# Tuning an antibody Fv against a thioredoxin-like protein

The target is a bacterial thioredoxin-like fold domain-containing protein.

Target sequence: MIEVKVLGVGCANCKTTQDLIEKVCDDNDIAINLEKIEDQVKIMEYGIMSTPGVIVDGKIAHAGGIPENNHIIVV

Starting Fv, numbered sequentially along each chain: VH: EVQLLESGGGVVQPGGSLRLSCAASGFTVGNYDMNWVRQAPGRGLEWVSAIYNNGGSTYYADSVKGRFTISRDNSKNTLYLQMNSLRAEDTAVYYCAKMVLILSKQGYKFTIHYWGQGTLVTVSS VL: DIVMTQSPLSLPVTPGEPASISCRSSQSLVNSNGITYLDWYLQKPGQSPQLLIYLASYRDSGVPDRFSGSGSGTDFTLKISRVEAEDVGVYYCMQNLQIPYTFGQGTRLEIK

A model of the two together, with the target as the first chain:
Amino acid sequence: MIEVKVLGVGCANCKTTQDLIEKVCDDNDIAINLEKIEDQVKIMEYGIMSTPGVIVDGKIAHAGGIPENNHIIVV
Amino acid sequence: EVQLLESGGGVVQPGGSLRLSCAASGFTVGNYDMNWVRQAPGRGLEWVSAIYNNGGSTYYADSVKGRFTISRDNSKNTLYLQMNSLRAEDTAVYYCAKMVLILSKQGYKFTIHYWGQGTLVTVSS
Amino acid sequence: DIVMTQSPLSLPVTPGEPASISCRSSQSLVNSNGITYLDWYLQKPGQSPQLLIYLASYRDSGVPDRFSGSGSGTDFTLKISRVEAEDVGVYYCMQNLQIPYTFGQGTRLEIK
Repeated sequence: MIEVKVLGVGCANCKTTQDLIEKVCDDNDIAINLEKIEDQVKIMEYGIMSTPGVIVDGKIAHAGGIPENNHIIVV
Repeated sequence: EVQLLESGGGVVQPGGSLRLSCAASGFTVGNYDMNWVRQAPGRGLEWVSAIYNNGGSTYYADSVKGRFTISRDNSKNTLYLQMNSLRAEDTAVYYCAKMVLILSKQGYKFTIHYWGQGTLVTVSS
Repeated sequence: DIVMTQSPLSLPVTPGEPASISCRSSQSLVNSNGITYLDWYLQKPGQSPQLLIYLASYRDSGVPDRFSGSGSGTDFTLKISRVEAEDVGVYYCMQNLQIPYTFGQGTRLEIK
């Protein structure tokens, strides 16, 4: 099970990012455990400079804006 | 749009130093694993160094370890390669490269996907 | 270090004909989850390398379907079903299962 965290505080882009990841993973039958992190202290601990952030198994996969195919590839 | 633009290449004598820069746009350099890969004239590709996004851990090929230092400056959105004690065999085009995440049914990996145009370093006496 | 060995190193091909490039690793590139850490790159004349195939067999966006990758473990193949003039360049396999990341020597594909 891939652990995915979407980081951001109450933003439309953060919700859009979460929905995008869930949809592309569902469309490709990729099982993920997705958690939304809205706690500013926890977000800062990951060291990202902008939201939405996407963390995969503790590693930053994307930060800043809604991810496009050029930031995350799903197969 | 992801873009990478290397600069700082040139001609330098053996034992000299040079700092390469890679200006990034379309992403924040500190949030991604970044690599330097080089190619000697008429030769193949050789991975040189990486800086990981998680705490900035750095890694080097044995051929450059102790002489080269990878770093980044997030405020300038720039990746650097400080090259000291240069040797003739360091002559190459140096590429800056960004990794991307690949998700699949079996799991995930990161892979080198975006490359700059390269900057030429010539070490000659 | 994982040694990556390509063959052939030079591959002259008549346009419209198939081409096949072999890549062998000194140890398995499959991790415990079954992920294969083998990518293929194309460097066209005068250009930077570009990702062609990832996970041994998946084409990157915009890569024509005449390119296919296969293999698992230590033996990998890149095939071009019908070579076109724009396919000329040097093809590299690369592993990033472990540091240092390593490339094959390259296969120069040319039109004869």

Every structure, gain, loss and tie described here is computed rather than measured.

## CDR-H3 and the target's C-terminal strand

Q: Weaker or stronger: the binder with VH p.Leu101Phe and p.Ser104Thr?

A: Stronger, by prediction, making this the current lead. VH Phe101 keeps leucine's contacts with target Val56, Ala61 and Ile72, and extends backbone hydrogen bonding from Ile73 to His71. VH Thr104, a methyl group larger than serine, now rests against target Val75. Either mutation could account for the gain.

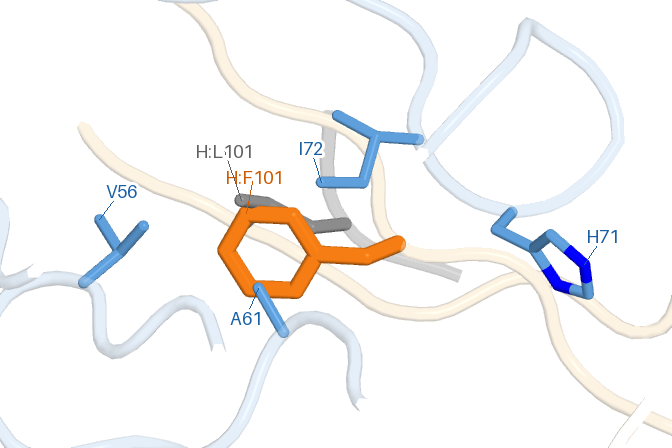
VH p.Leu101Phe (old side chain gray, new orange) beside target Val56, Ala61, His71 and Ile72 (blue). These views use one predicted model apiece and draw its polar contacts as dashes; the text counts only contacts that most of the models share.

Q: If VH p.Thr104Trp went into the binder, would the complex be more or less stable?

A: Far less stable, as modelled. No reliable pose emerges, so it is only an inference that the indole is too bulky where threonine meets target Val75.

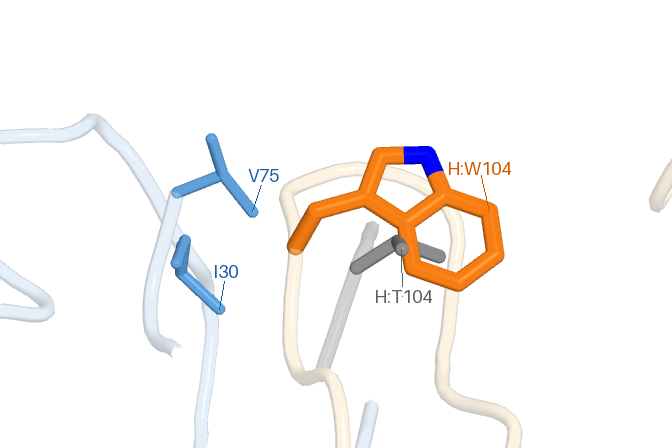
VH p.Thr104Trp with target Ile30 and Val75.

## CDR-H1 and the surrounding aromatics

Q: Does VH p.Asn31Val weaken or strengthen association with the target?

A: It is predicted to do neither, and asparagine stays. Valine cannot make its hydrogen bonds to target Ser50 and the Met49 and Ala63 backbones, but lies against His62 and Ala63. Nonpolar contact may offset the lost bonds.

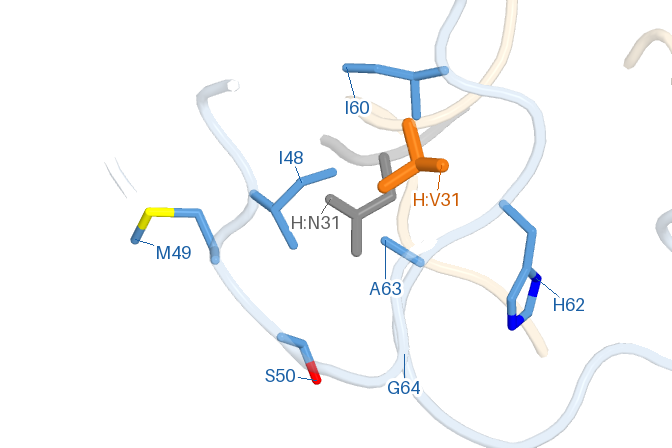
VH p.Asn31Val with target Met49, Ser50, His62 and Ala63.

Q: Weaker or stronger: the binder with VH p.Tyr32Leu, VH p.Tyr114Phe and VL p.Tyr54Phe?

A: Predicted stronger, so all three enter the current lead. VH Leu32 gives up hydrogen bonds to target His62 and Ala63, while VH Thr28 gains a backbone bond to Ala63. VH Phe114 still touches target Asn70 without tyrosine's hydrogen bond, and VL Phe54 still covers target Ile73 and Val75. CDR-H1 may settle more favorably, though no mutation is isolated.

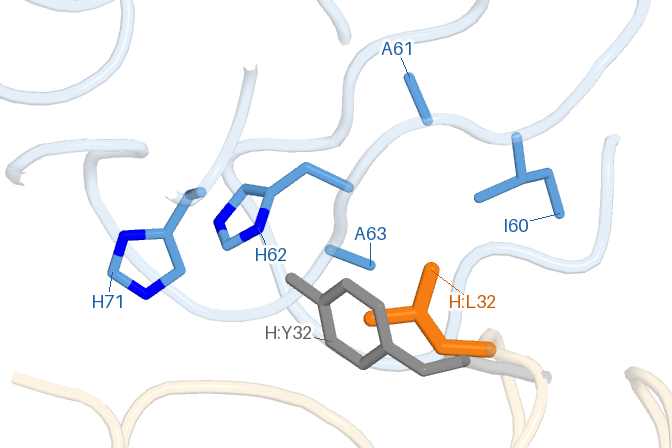
VH p.Tyr32Leu with target His62, Ala63 and His71.

Q: With VH p.Leu32Gly and p.Phe110Lys, would the complex be more or less stable?

A: Less stable, as computed. Glycine loses leucine's light touch on target residues Ile60 to Ala63, and VH Lys110 loses the ring's contact with target Lys59. Added loop flexibility or repulsion between the lysines could be responsible.

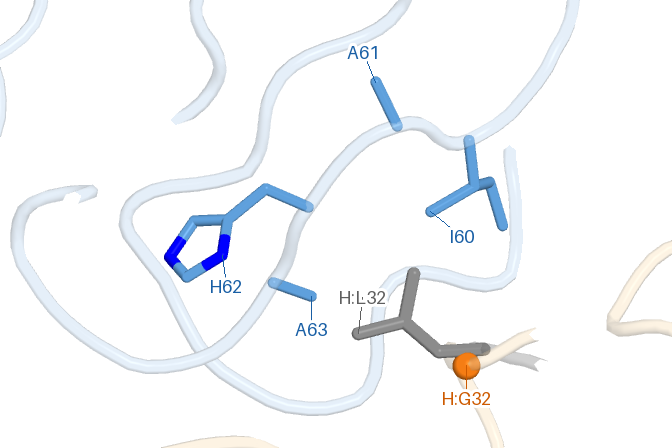
VH p.Leu32Gly with target Ile60, Ala61, His62 and Ala63.

## The CDR-H3 strand and neighboring CDR-L2

Q: Does combining VH p.Asn53Leu, p.Val100Gln and p.Ile102Val weaken or strengthen the association?

A: It greatly weakens the predicted association. VH Leu53, in CDR-H2, gains contact with target Ile60, VH Gln100 bonds to the target's Asn69 and Asn70 backbones, and VH Val102 still meets target Ile73. These local contacts do not explain the drop, although VH Thr28 also loses its hold on target Ala63.

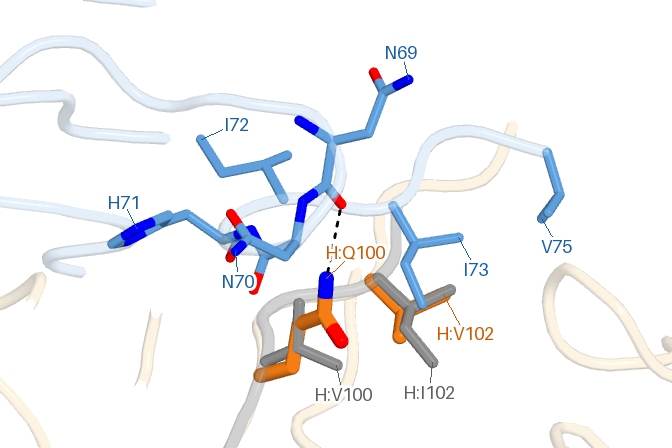
VH p.Val100Gln and p.Ile102Val with target Asn69, Asn70, His71 and Ile73.

Q: Weaker or stronger: the binder with VH p.Phe101Leu and p.Thr104Ser?

A: Weaker, by prediction, consistent with the first round, which this reverses. VH Leu101 still reaches target Val56 and Ala61 and adds Ile72, but VH Ser104 only grazes target Val75. VH Thr28 again parts from target Ala63.

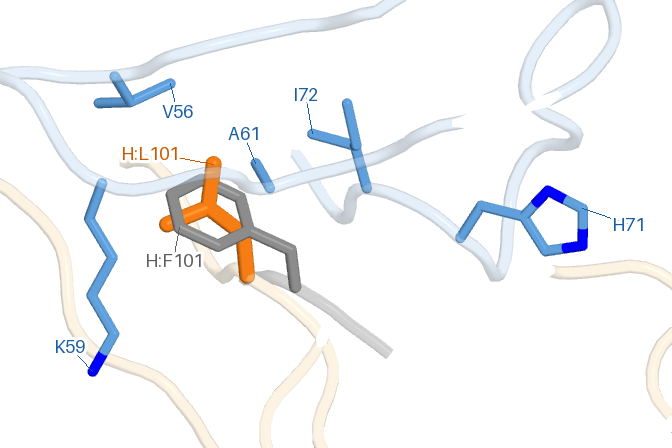
VH p.Phe101Leu with target Val56, Ala61 and Ile72.

Q: If VH p.Val100Leu and p.Ile102Gln went in, would the complex be more or less stable?

A: Much less stable in the model, with no dependable pose. In the current lead, both positions press against target Ile73. Leucine may crowd that spot, while glutamine brings a polar amide to a hydrophobic partner.

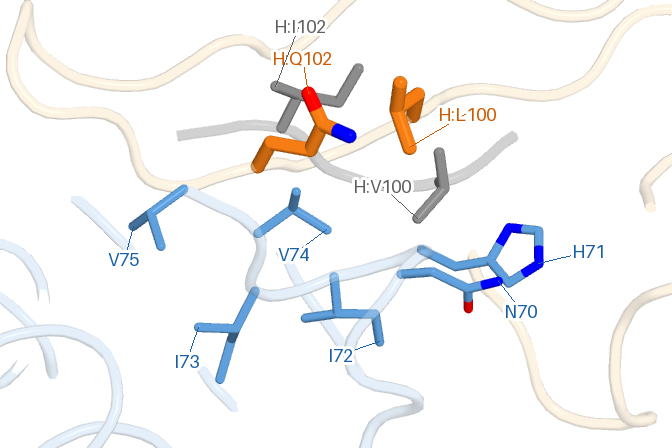
VH p.Val100Leu and p.Ile102Gln with target His71 and Ile73.

Q: Do VH p.Ile102Ser, VH p.Phe114Ile and VL p.Leu55Ser weaken or strengthen the association?

A: They are predicted to weaken it sharply, leaving the binder's placement uncertain. The replaced residues meet target Ile73, Asn70 and, faintly, Val75, respectively. The two serines plausibly strip nonpolar cover from the target's C-terminal end.

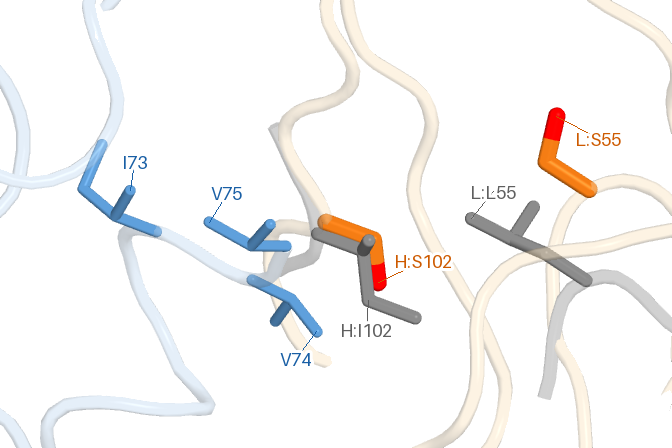
VH p.Ile102Ser and VL p.Leu55Ser with target Ile73, Val74 and Val75.

Q: Weaker or stronger: the binder with VH p.Phe101Trp, VH p.Tyr108Met and VL p.Tyr58Asn?

A: Far weaker, as computed, without a trustworthy structure to explain it. Tryptophan may overfill the space by target Val56 and Ala61, while the other mutations remove rings lying on target Lys59 and Val75.

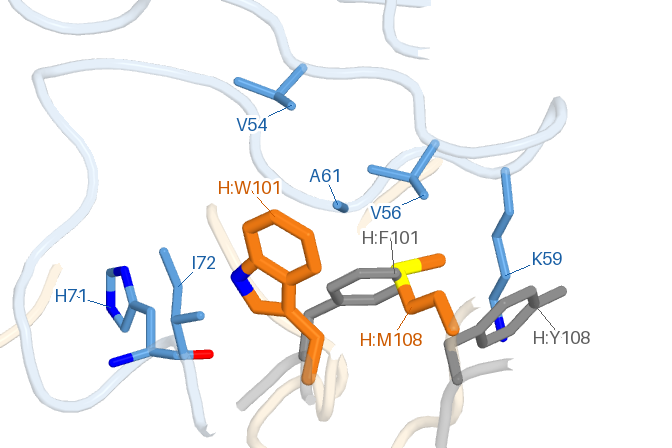
VH p.Phe101Trp and p.Tyr108Met with target Val56, Lys59 and Ala61.

Q: With VH p.Val100Met and VL p.Tyr58Asn, would the complex be more or less stable?

A: Less stable, by prediction. VH Met100 trades target His71 for Asn70 and keeps Ile73, which VH Ile102 now loses. VL Asn58 scarcely reaches target Val75. Thinner hydrophobic cover is a plausible cause.

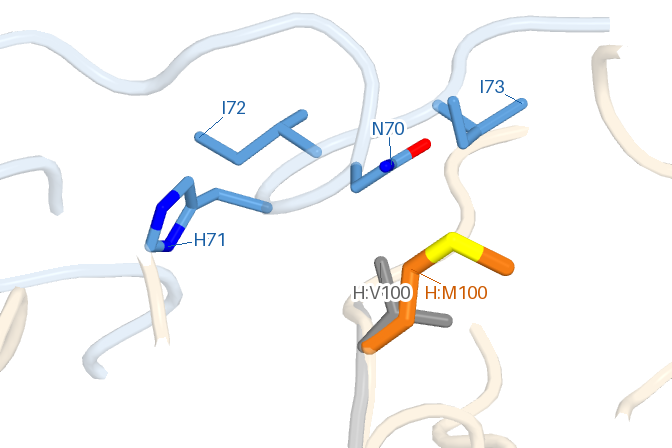
VH p.Val100Met with target Asn70, His71 and Ile73.

Q: Does VH p.Val100Ala weaken or strengthen the association?

A: It strengthens the modelled association and joins the current lead. Alanine only brushes target His71 and Ile73, where valine makes firm contact. However, His71 gains packing from VH Phe27 and hydrogen bonds with VH Lys98 and the VH Phe101 backbone. A smaller side chain seems to let its neighbors close in.

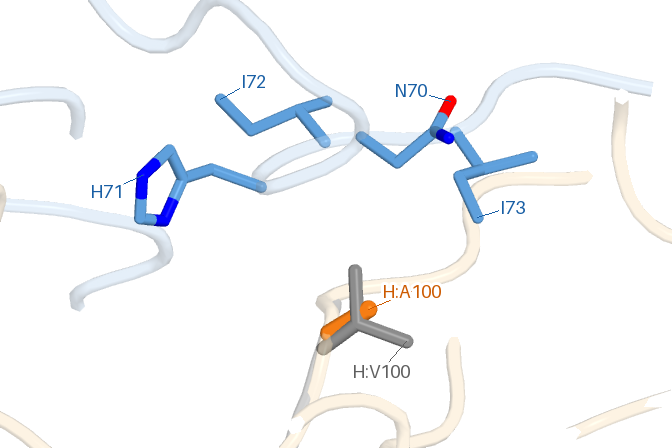
VH p.Val100Ala with target Asn70, His71 and Ile73.

Q: Weaker or stronger: the binder with VH p.Phe101Leu alone?

A: Predicted to be much weaker. Leucine keeps the same partners and backbone bonds, yet VH Gly26, Phe27 and Lys98 lose their contacts with target His71. The ring may fill the hydrophobic patch better and so position the surrounding loops.

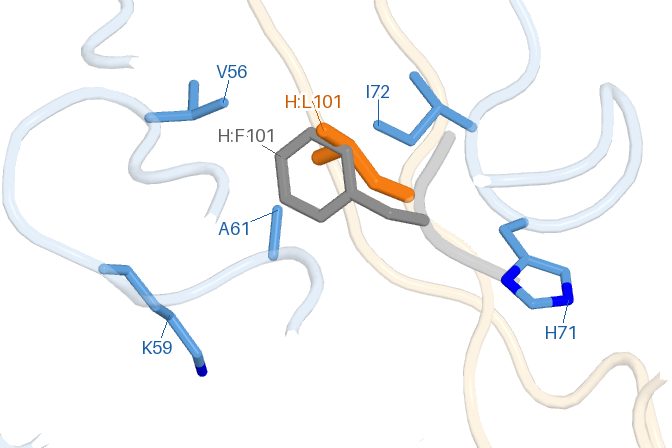
VH p.Phe101Leu with target Val56, Ala61, His71 and Ile72.

## Around the strand pairing: CDR-H1, CDR-L2 and outer CDR-H3

Q: If VH p.Leu32His, VH p.Thr104Pro and VL p.Ser61Pro went in, would the complex be more or less stable?

A: Far less stable, as modelled, and the pose is unresolved. The original residues touch target His62, touch Val75 and hydrogen-bond to Asn70, respectively. Proline could distort the paired CDR-H3 strand, and in VL it removes a hydroxyl, but the blame cannot be assigned.

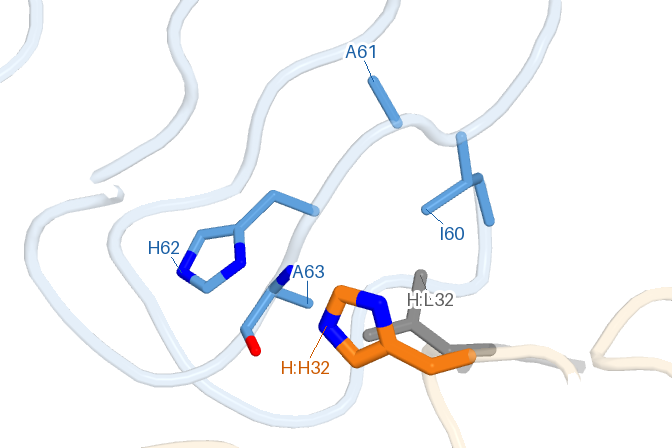
VH p.Leu32His, laid onto the earlier design's pose, with target Ile60 to Ala63.

Q: Does VL p.Asp60Ser weaken or strengthen the association?

A: Neither, by prediction, so aspartate stays. It only skims target Asn70 and Ile73, and serine makes no lasting contact, suggesting this peripheral charge matters little.

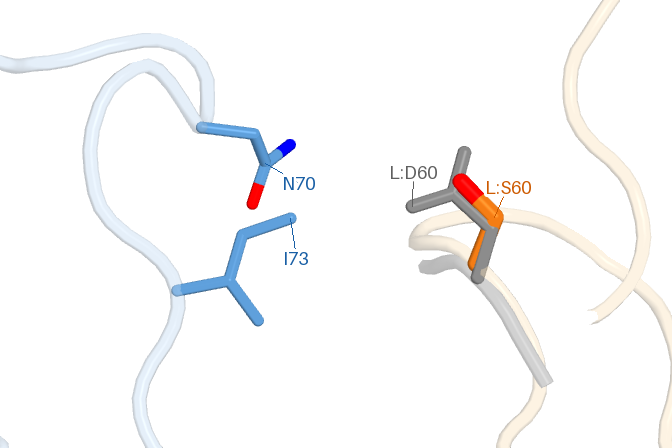
VL p.Asp60Ser with target Asn70 and Ile73.

Q: Weaker or stronger: the binder with VH p.Asn31Arg, p.Leu103Ile and p.Phe110Leu?

A: Weaker, as computed. VH Arg31 touches only target Gly47, losing asparagine's hydrogen bonds to the Gly47 and Met49 backbones. VH Ile103 keeps its backbone pairing but trades target Ile2 for Ile30 and Ile72, and VH Leu110 still meets target Lys59. The losses at VH position 31 are a possible cause, though valine is tolerated there without such bonds.

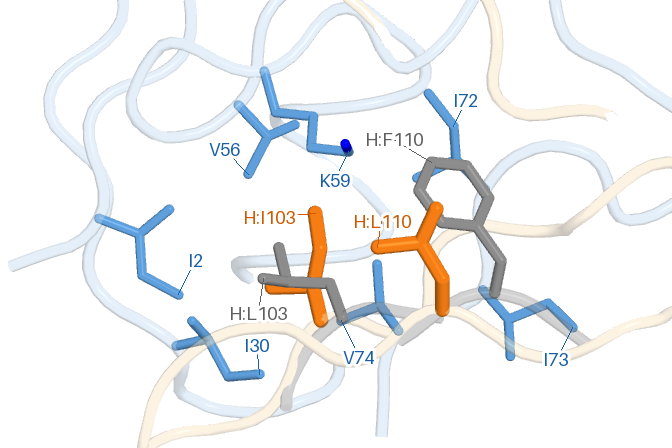
VH p.Leu103Ile and p.Phe110Leu with target Ile2, Ile30, Lys59 and Ile72.

Q: With VH p.Phe27Pro, would the complex be more or less stable?

A: Much less stable, by prediction. Proline retains contact with target His71 and adds His62, but VH Gly26 loses its hydrogen bond to target His71, and VH Thr28 its packing against target Met49 and Ala63. Proline's constrained backbone probably reshapes CDR-H1.

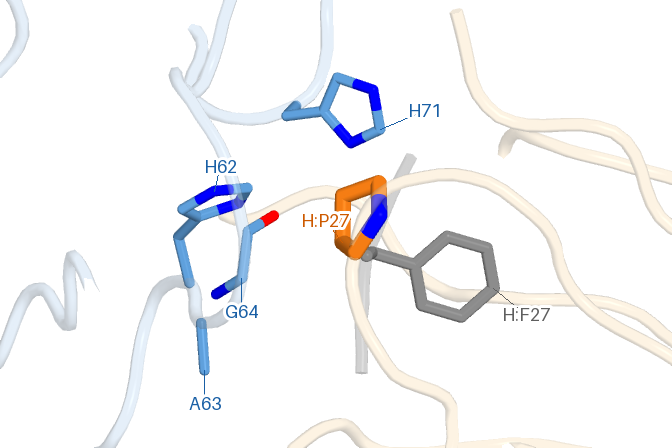
VH p.Phe27Pro with target His62, Ala63 and His71.

## The whole interface

The best design carries VH p.Tyr32Leu, p.Val100Ala, p.Leu101Phe, p.Ser104Thr and p.Tyr114Phe, plus VL p.Tyr54Phe. It is predicted to be far better than the start, with moderate confidence in its modelled interface.

Final sequence: VH: EVQLLESGGGVVQPGGSLRLSCAASGFTVGNLDMNWVRQAPGRGLEWVSAIYNNGGSTYYADSVKGRFTISRDNSKNTLYLQMNSLRAEDTAVYYCAKMAFILTKQGYKFTIHFWGQGTLVTVSS VL: DIVMTQSPLSLPVTPGEPASISCRSSQSLVNSNGITYLDWYLQKPGQSPQLLIFLASYRDSGVPDRFSGSGSGTDFTLKISRVEAEDVGVYYCMQNLQIPYTFGQGTRLEIK

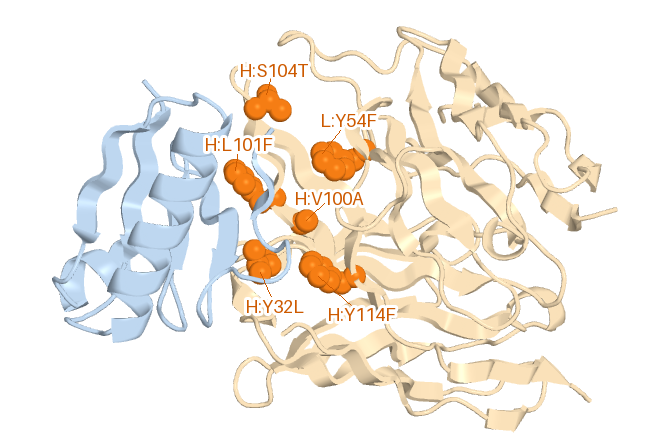
The final complex, with the target pale blue, the binder pale orange and the changed side chains as orange spheres.

The predictions favor a CDR-H3 strand whose backbone, at VH positions 101 and 103, pairs with target His71, Ile73 and Val75. Phenylalanine is preferred over leucine at VH 101, against target Val56, Ala61 and Ile72. Alanine suits VH 100, apparently by letting VH Phe27 and Lys98 reach target His71.

With less certainty, since the mutations mostly come in groups, they favor nonpolar cover for target Ile73 to Val75 from VH Ile102, Leu103 and Thr104 and VL Phe54 and Tyr58. They argue against tryptophan at VH 104 and proline at VH 27 and, more tentatively, against long side chains at VH 100 and polar ones at VH 102.